The target was ferrous iron transport protein A from Microthrixaceae.

Target sequence: MAPRIITPADEARDIVKNDVVELIEDLPGIPAGTLGKVMMVTGFTWVRFNVLFTNGVNIGQIDRAKLRLLTKDEAKAARKAVRAA

Starting nanobody, numbered sequentially along the chain: QVQLVESGGGLVQPGGSLRLSCAASGFSISGSNVKEIGWFRQAPGQGLEAVAAIRGFNNSIYYADSVKGRFTISRDNSKNTLYLQMNSLRAEDTAVYYCAAILLNPRLPTSYDEYWGQGTLVTVSS

Structure prediction before any mutation:
């Protein structure tokens, strides 16, 4: 097992695959506030995210700064709201 | 297939210089699928530390604070080779140095591969 690499990207590690996130600034075709699920986390010194958003669009290589990690309670509420719609 | 081979390590006195080379095969070092490629080191009894890296999308460069101003990462696309120029070497730079790359899979957008070289030992000692 390779040891964990020490980099400045460690701050982005609070988000992992399958976490539910909120976009906090607009992307083309996806307004801020749109929720999504993290599908991939990649990088040695620059960790970025591929997110599948609720509008069905998968956007790759999103910076941590554009995402807000939902709490477990927020994520549960978000899944319930999507099902009721 | 994909291979990274480091060379250029050895014994050097404090204040000296070395240039490490990482010859890549099986992919283009400047290819659009290269997410990140760089140099990493592991000192005896220590964890693995990122030393310098080139991020593929925008070619921005990372240096660890401990090496800024002394080390320079570069690449020669015609030789498909990554370099680390190490100047003003100190005893604390003694480590096994590894070249590593993350290659994105264009067919599987949730997938990537991580490749590592075998390492080359740099010893800085009087």
């Amino acid at each position: 097992m390779a040891p964990r690499i020490i980099t400045p990207a460690d701050e982005a590690r609070d988000i992992v695959k399958n976490d539910v996130v909120e976009l906090i600034e607009d992307l083309p075709g996806i307004p801020a506030g749109t929720l999504g699920k993290v599908m991939m986390v990649t990088g040695f010194t620059w960790v970025r995210f591929n997110v599948l958003f609720t509008n069905g669009v998968n956007i790759g290589q999103i910076d941590r700064a554009k995402l807000r990690l939902l709490t477990k309670d927020e994520a549960k509420a978000a899944r319930k709201a999507v099902r009721a719609a | 297939q994909v291979q990274l081979v480091e060379s250029g390590g050895g014994l050097v006195q404090p204040g000296g210089s070395l240039r490490l080379s990482c010859a890549a095969s099986g992919f283009s070092i400047s290819g659009s699928n290269v997410k990140e490629i760089g140099w990493f080191r592991q000192a005896p009894g220590q964890g693995l530390e990122a030393v310098a890296a080139i991020r593929g999308f925008n070619n921005s460069i990372y240096y660890a604070d401990s090496v800024k101003g002394r080390f320079t990462i570069s690449r020669d696309n015609s030789k498909n080779t990554l370099y680390l120029q190490m100047n003003s070497l100190r005893a604390e730079d003694t480590a096994v140095y590894y070249c590593a790359a993350i290659l994105l899979n264009p067919r599987l957008p949730t997938s990537y591969d991580e490749y590592w070289g075998q390492g080359t030992l740099v010893t800085v000692s009087s």

Every structure and binding verdict here came from computational prediction, and none was measured.

The first design combined I102Q and E114W in the nanobody's CDR3. I102 had rested against the target's G43 and F44, and E114 had also leaned on F44. The pair was predicted to diminish binding sharply. No reliable bound pose emerged, so the substitutions may have disrupted the packing around F44, though neither could be blamed individually.

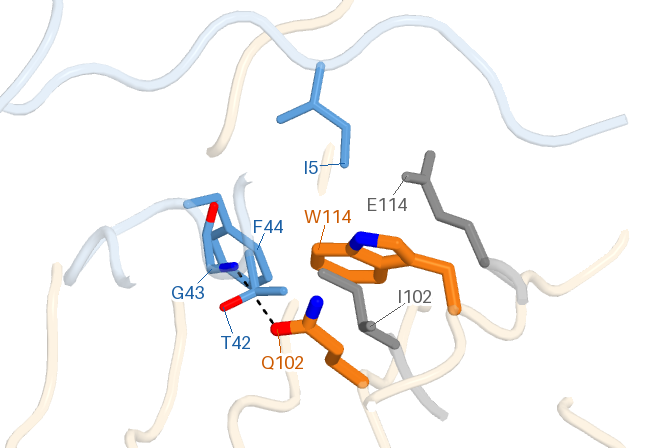
I102Q and E114W near target G43 and F44, with old side chains in gray, new ones in orange and target residues in blue. Throughout, dashed lines are the polar contacts of just the one model drawn; a bond that most other predictions lack is treated as absent in the text.

E36D shortened a CDR1 glutamate that had packed against target F44 and T45, hydrogen bonding to the backbone of both and to the T45 side chain. This design was a far poorer predicted binder and could not be placed confidently on the target. Aspartate kept the charge but was one carbon shorter, which suggested that reach mattered.

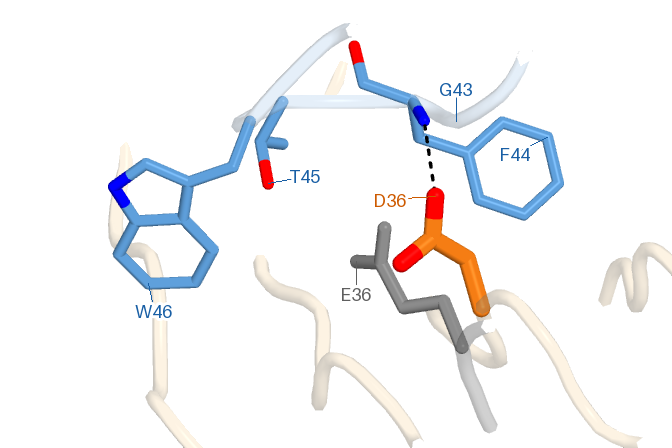
E36D beside target G43, F44, T45 and W46.

In CDR2, R55I replaced an arginine that had lain against target W46 and hydrogen bonded to the backbone and side chain of T45. The result was inferior by the score. Its pose was uncertain, but isoleucine's side chain cannot form hydrogen bonds, and the starting sequence may have depended on those to T45.

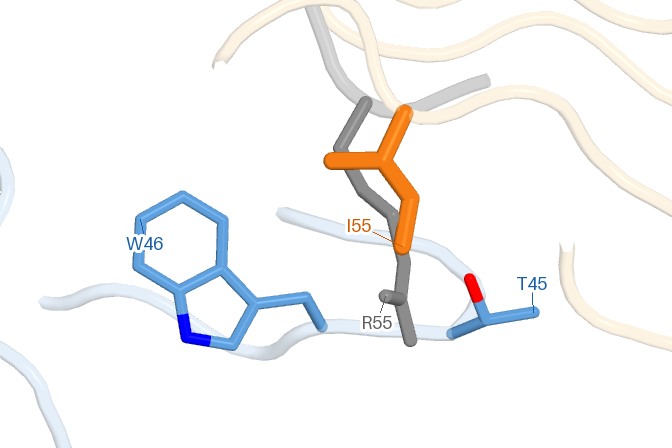
R55I next to target T45 and W46.

The next design paired E36T with T110W in CDR3. E36 had held the target's F44 and T45, while T110 had only grazed target M39 and M40. It was expected to be a much weaker binder, with no dependable pose. Threonine was probably too short to stand in for glutamate, and the tryptophan's own effect remained unknown.

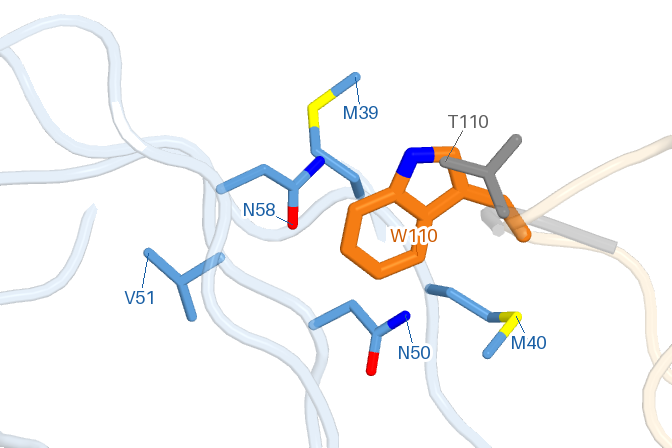
T110W, laid onto the parent's pose, near target M39, M40, N50 and N58.

E36M exchanged the glutamate bonded to target F44 and T45 for an uncharged side chain of similar length. The nanobody was predicted to bind far more weakly, again without a trustworthy placement. Length alone was apparently insufficient, since methionine lacked the oxygens that had accepted hydrogen bonds from the target loop.

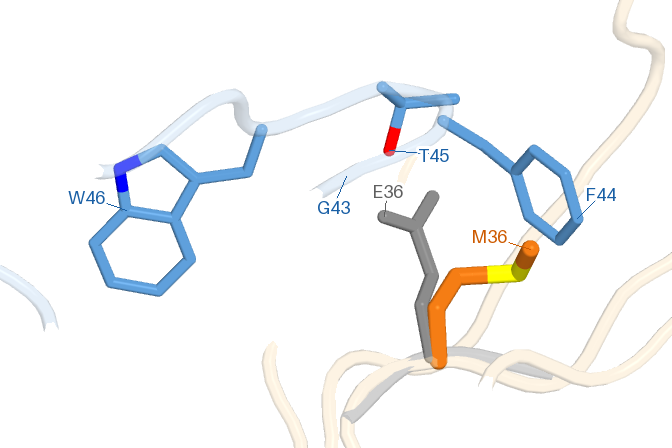
E36M, laid onto the parent's pose, with target F44, T45 and W46.

K35D in CDR1 came together with T110F. K35 had touched target T42 and Q61 and hydrogen bonded to Q61 and the W46 backbone, with its positive charge near target R48. T110 had brushed target M39 and M40. This combination was predicted to boost binding and became the parent sequence.

D35 formed a salt bridge with target R48 and hydrogen bonds to T42 and Q61, while F110 spread across the target's strand residues M39, M40, N50 and N58. The nanobody's E36 also gained a salt bridge to R48, and its R55 lost the hydrogen bonds to target T45. Turning repulsion into attraction and covering more of the strands were both plausible benefits.

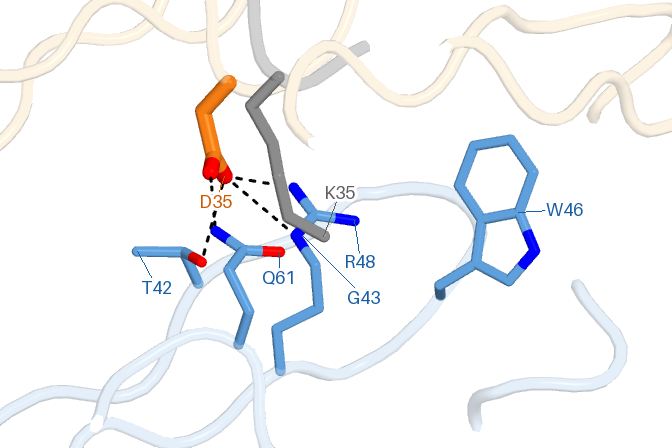
K35D among target T42, W46, R48 and Q61.

R55F and F57N then changed CDR2. In the parent, R55 had packed against target W46 and the like-charged R48, with a hydrogen bond to Q61 and a salt bridge to D63. F57 had touched target Q61. The design was superior by the score, and both substitutions were carried forward.

F55 lay against target T45, W46 and R48, and N57 against W46 and Q61. Elsewhere, the nanobody's L104 picked up target M40. A neutral ring at 55 may have supplied packing without putting a positive charge beside R48, although this design alone could not separate the substitutions.

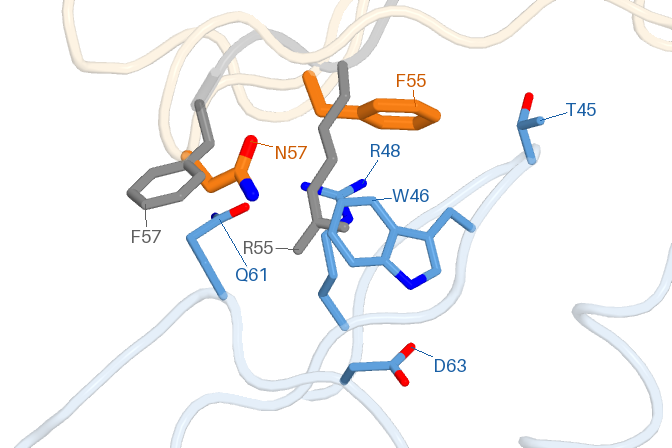
R55F and F57N with target T45, W46, R48, Q61 and D63.

Y62G removed a CDR2 ring that had rested on target T45, and E114S shortened a side chain touching target F44. Predicted binding was essentially unchanged, so the parent sequence stayed. G62 made no consistent contact, whereas S114 still reached F44. Both original side chains seemed dispensable here. The nanobody's E36 also lost its hydrogen bonds to T45, and the contacts did not explain why that was tolerated.

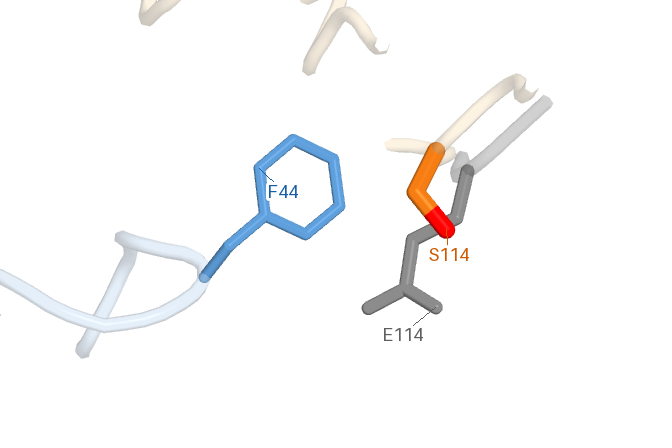
E114S alongside target F44.

Another design joined E36T with G56Q in CDR2. E36 now had the salt bridge to target R48 as well as its bonds to F44 and T45, while G56 had scarcely met R48. The variant was far inferior by the score and yielded no convincing pose. As with the earlier E36T design, loss of the long acidic side chain was the likeliest cause.

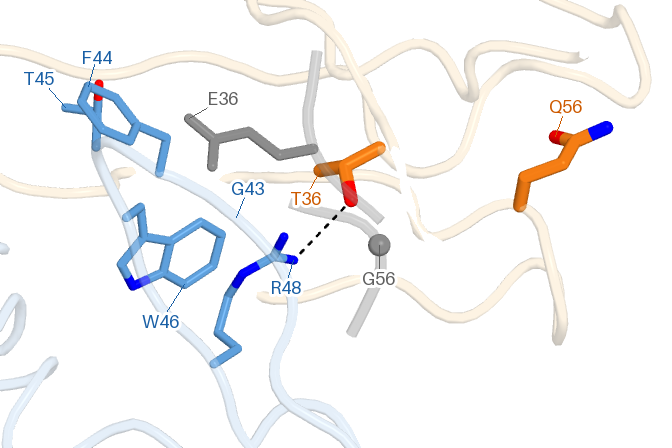
E36T and G56Q near target F44, T45, W46 and R48.

F110L put leucine in place of the ring covering target M39, N50 and N58. This made a poorer predicted binder. L110 touched target M39, M40 and N50 but fell short of N58, and the salt bridge between nanobody E36 and target R48 disappeared. The broad, flat phenylalanine probably suited the strand surface better than a smaller, branched hydrophobe.

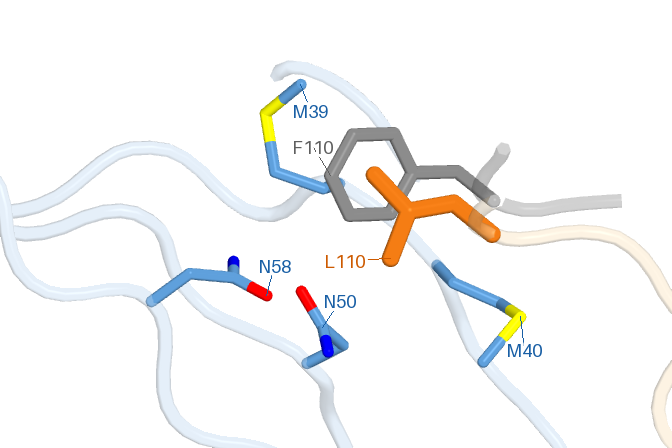
F110L against target M39, M40, N50 and N58.

E36Q substituted a neutral amide for the carboxylate that had engaged target F44, T45 and R48. It was predicted to diminish binding greatly. Q36 packed against target G43 and F44 and kept the bond to the F44 backbone, but those to T45 were gone. Neither Q36 nor its neighbour D35 formed a salt bridge with R48. The position appeared to need charge as well as length.

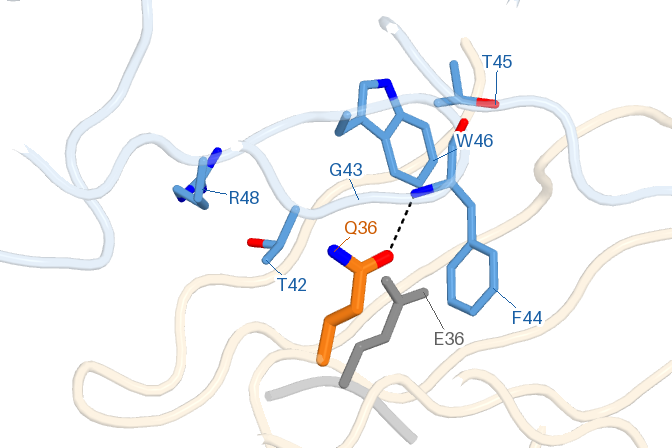
E36Q with target G43, F44, T45 and R48.

G56L was combined with L104D in CDR3. G56 had been at the very edge of target R48, and L104 had packed against target M40. The design was expected to be a far weaker binder. Neither new residue held a steady contact, and the nanobody's Y112 lost a hydrogen bond to the target's V41 backbone. A charge may have been unwelcome beside M40, or CDR2 may have needed glycine's flexibility.

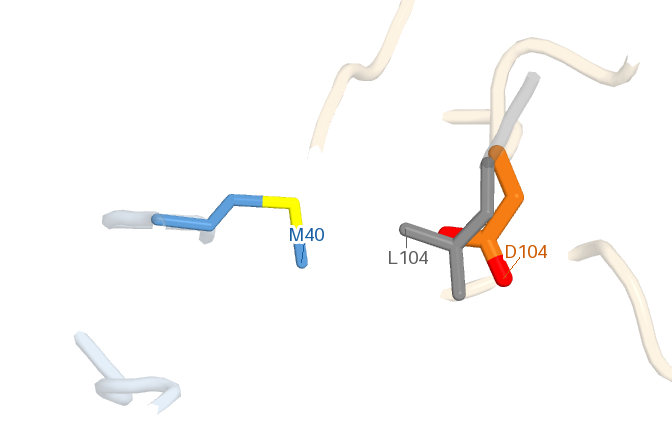
L104D near target M40.

With F110S, a small polar residue replaced the ring lying over target M39, N50 and N58. The nanobody was predicted to bind more weakly. S110 only skimmed target K17, M39 and M40, and nanobody Y112 again lost its bond to target V41. Like the leucine variant, this pointed to the value of broad coverage at 110.

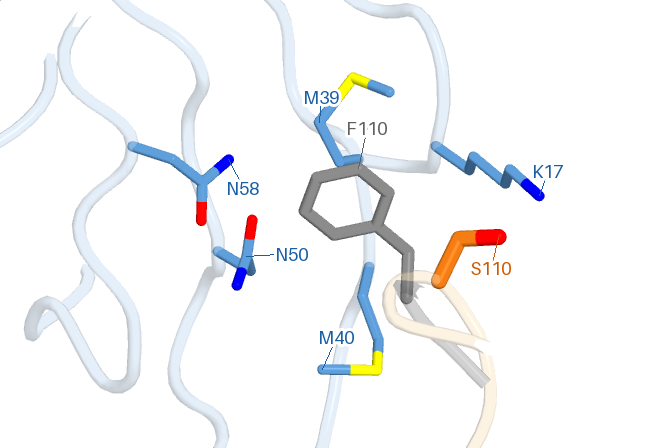
F110S with target K17, M39, M40, N50 and N58.

N57F returned the starting phenylalanine to a position where asparagine had touched target W46 and Q61. This design was a better predicted binder and took over as the parent sequence. F57 had the same partners, so the contacts alone did not explain the gain, though a ring may have packed more fully against tryptophan. The result also implied that R55F had driven the earlier CDR2 improvement.

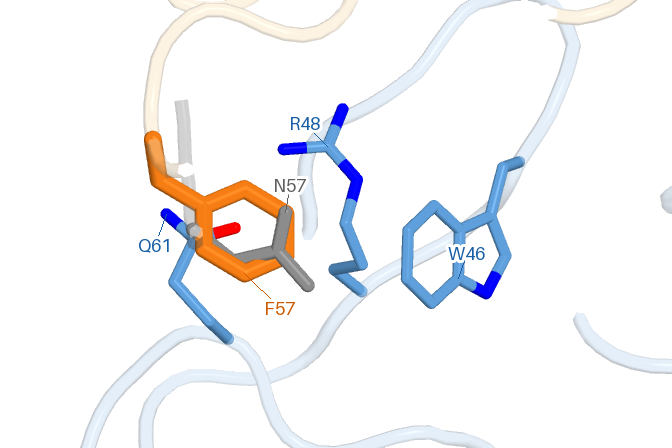
N57F beside target W46, R48 and Q61.

F55I was tested with Y112P in CDR3. F55 had leaned on target W46, while Y112 had covered target M40 and T42 and bonded to the V41 backbone. By the score the design was about level with the parent, which was retained. I55 touched W46 and R48, and P112 kept only M40. Isoleucine was perhaps acceptable now because, unlike in the starting sequence, position 55 had no hydrogen bonds to lose.

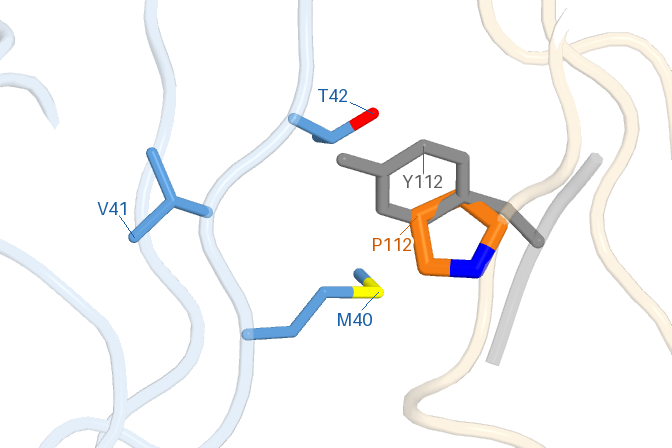
Y112P next to target M40, V41 and T42.

I102T and Y112M altered CDR3, where I102 had sat against target G43 and F44, and Y112 had contacted target M40, V41 and T42. Together they gave a much poorer predicted binder. T102 retained only F44 and M112 only T42, and nanobody E36 lost its salt bridge to target R48. Since the design containing Y112P had held up, the smaller, more polar residue at 102 was the stronger suspect, though it was never tested alone.

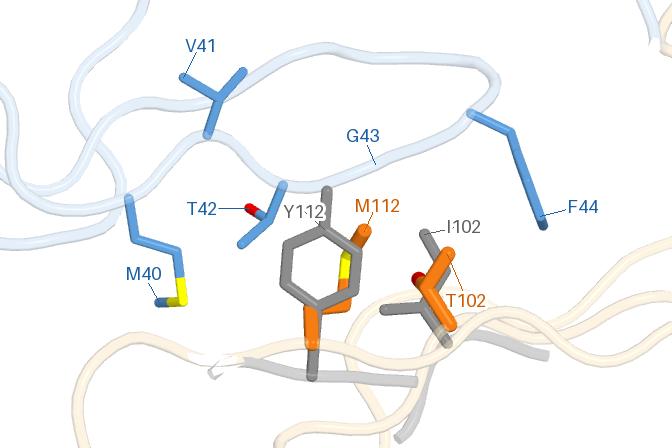
I102T and Y112M along target M40, V41, T42, G43 and F44.

The best design overall was the one produced by N57F. It differed from the start by K35D, R55F and T110F and was predicted to bind far more tightly, with moderate confidence in the modelled interface.

Its sequence: QVQLVESGGGLVQPGGSLRLSCAASGFSISGSNVDEIGWFRQAPGQGLEAVAAIFGFNNSIYYADSVKGRFTISRDNSKNTLYLQMNSLRAEDTAVYYCAAILLNPRLPFSYDEYWGQGTLVTVSS

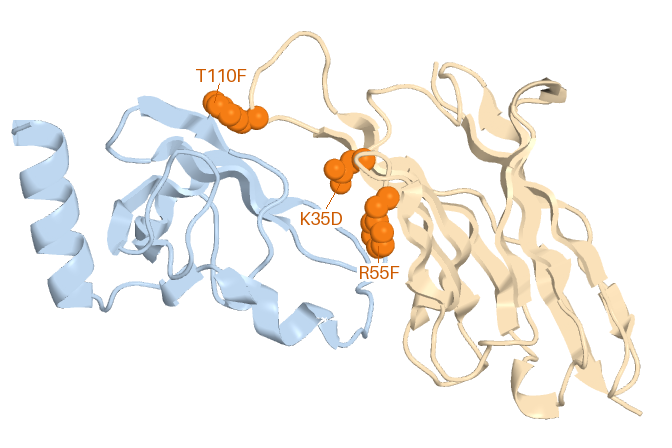
The whole final complex, with the target in pale blue, the nanobody in pale orange and the side chains changed by K35D, R55F and T110F as orange spheres.

The predictions favored a binder built around the target's G43 to W46 loop and the nearby R48. The clearest requirement was glutamate at nanobody position 36, long enough to hydrogen bond to the loop and charged enough to pair with R48. Aspartate at 35 complemented that arginine too, although its benefit was never isolated. Around target F44, the best design kept a largely hydrophobic cradle of nanobody F40, A100, I102 and W116, while its framework residue L48 held the target's N-terminal stretch.

Aromatic rings were favored at nanobody positions 55 and 57, against target W46, and at 110, across target M39, N50 and N58. Nanobody positions 62, 112 and 114 tolerated some paired substitutions, and 55 accepted isoleucine in one such pair. The predictions argued against shortening or neutralizing the nanobody's E36 and against shrinking its F110. More tentatively, they discouraged positive charge beside target R48 and polar replacements for the nanobody's I102 and L104.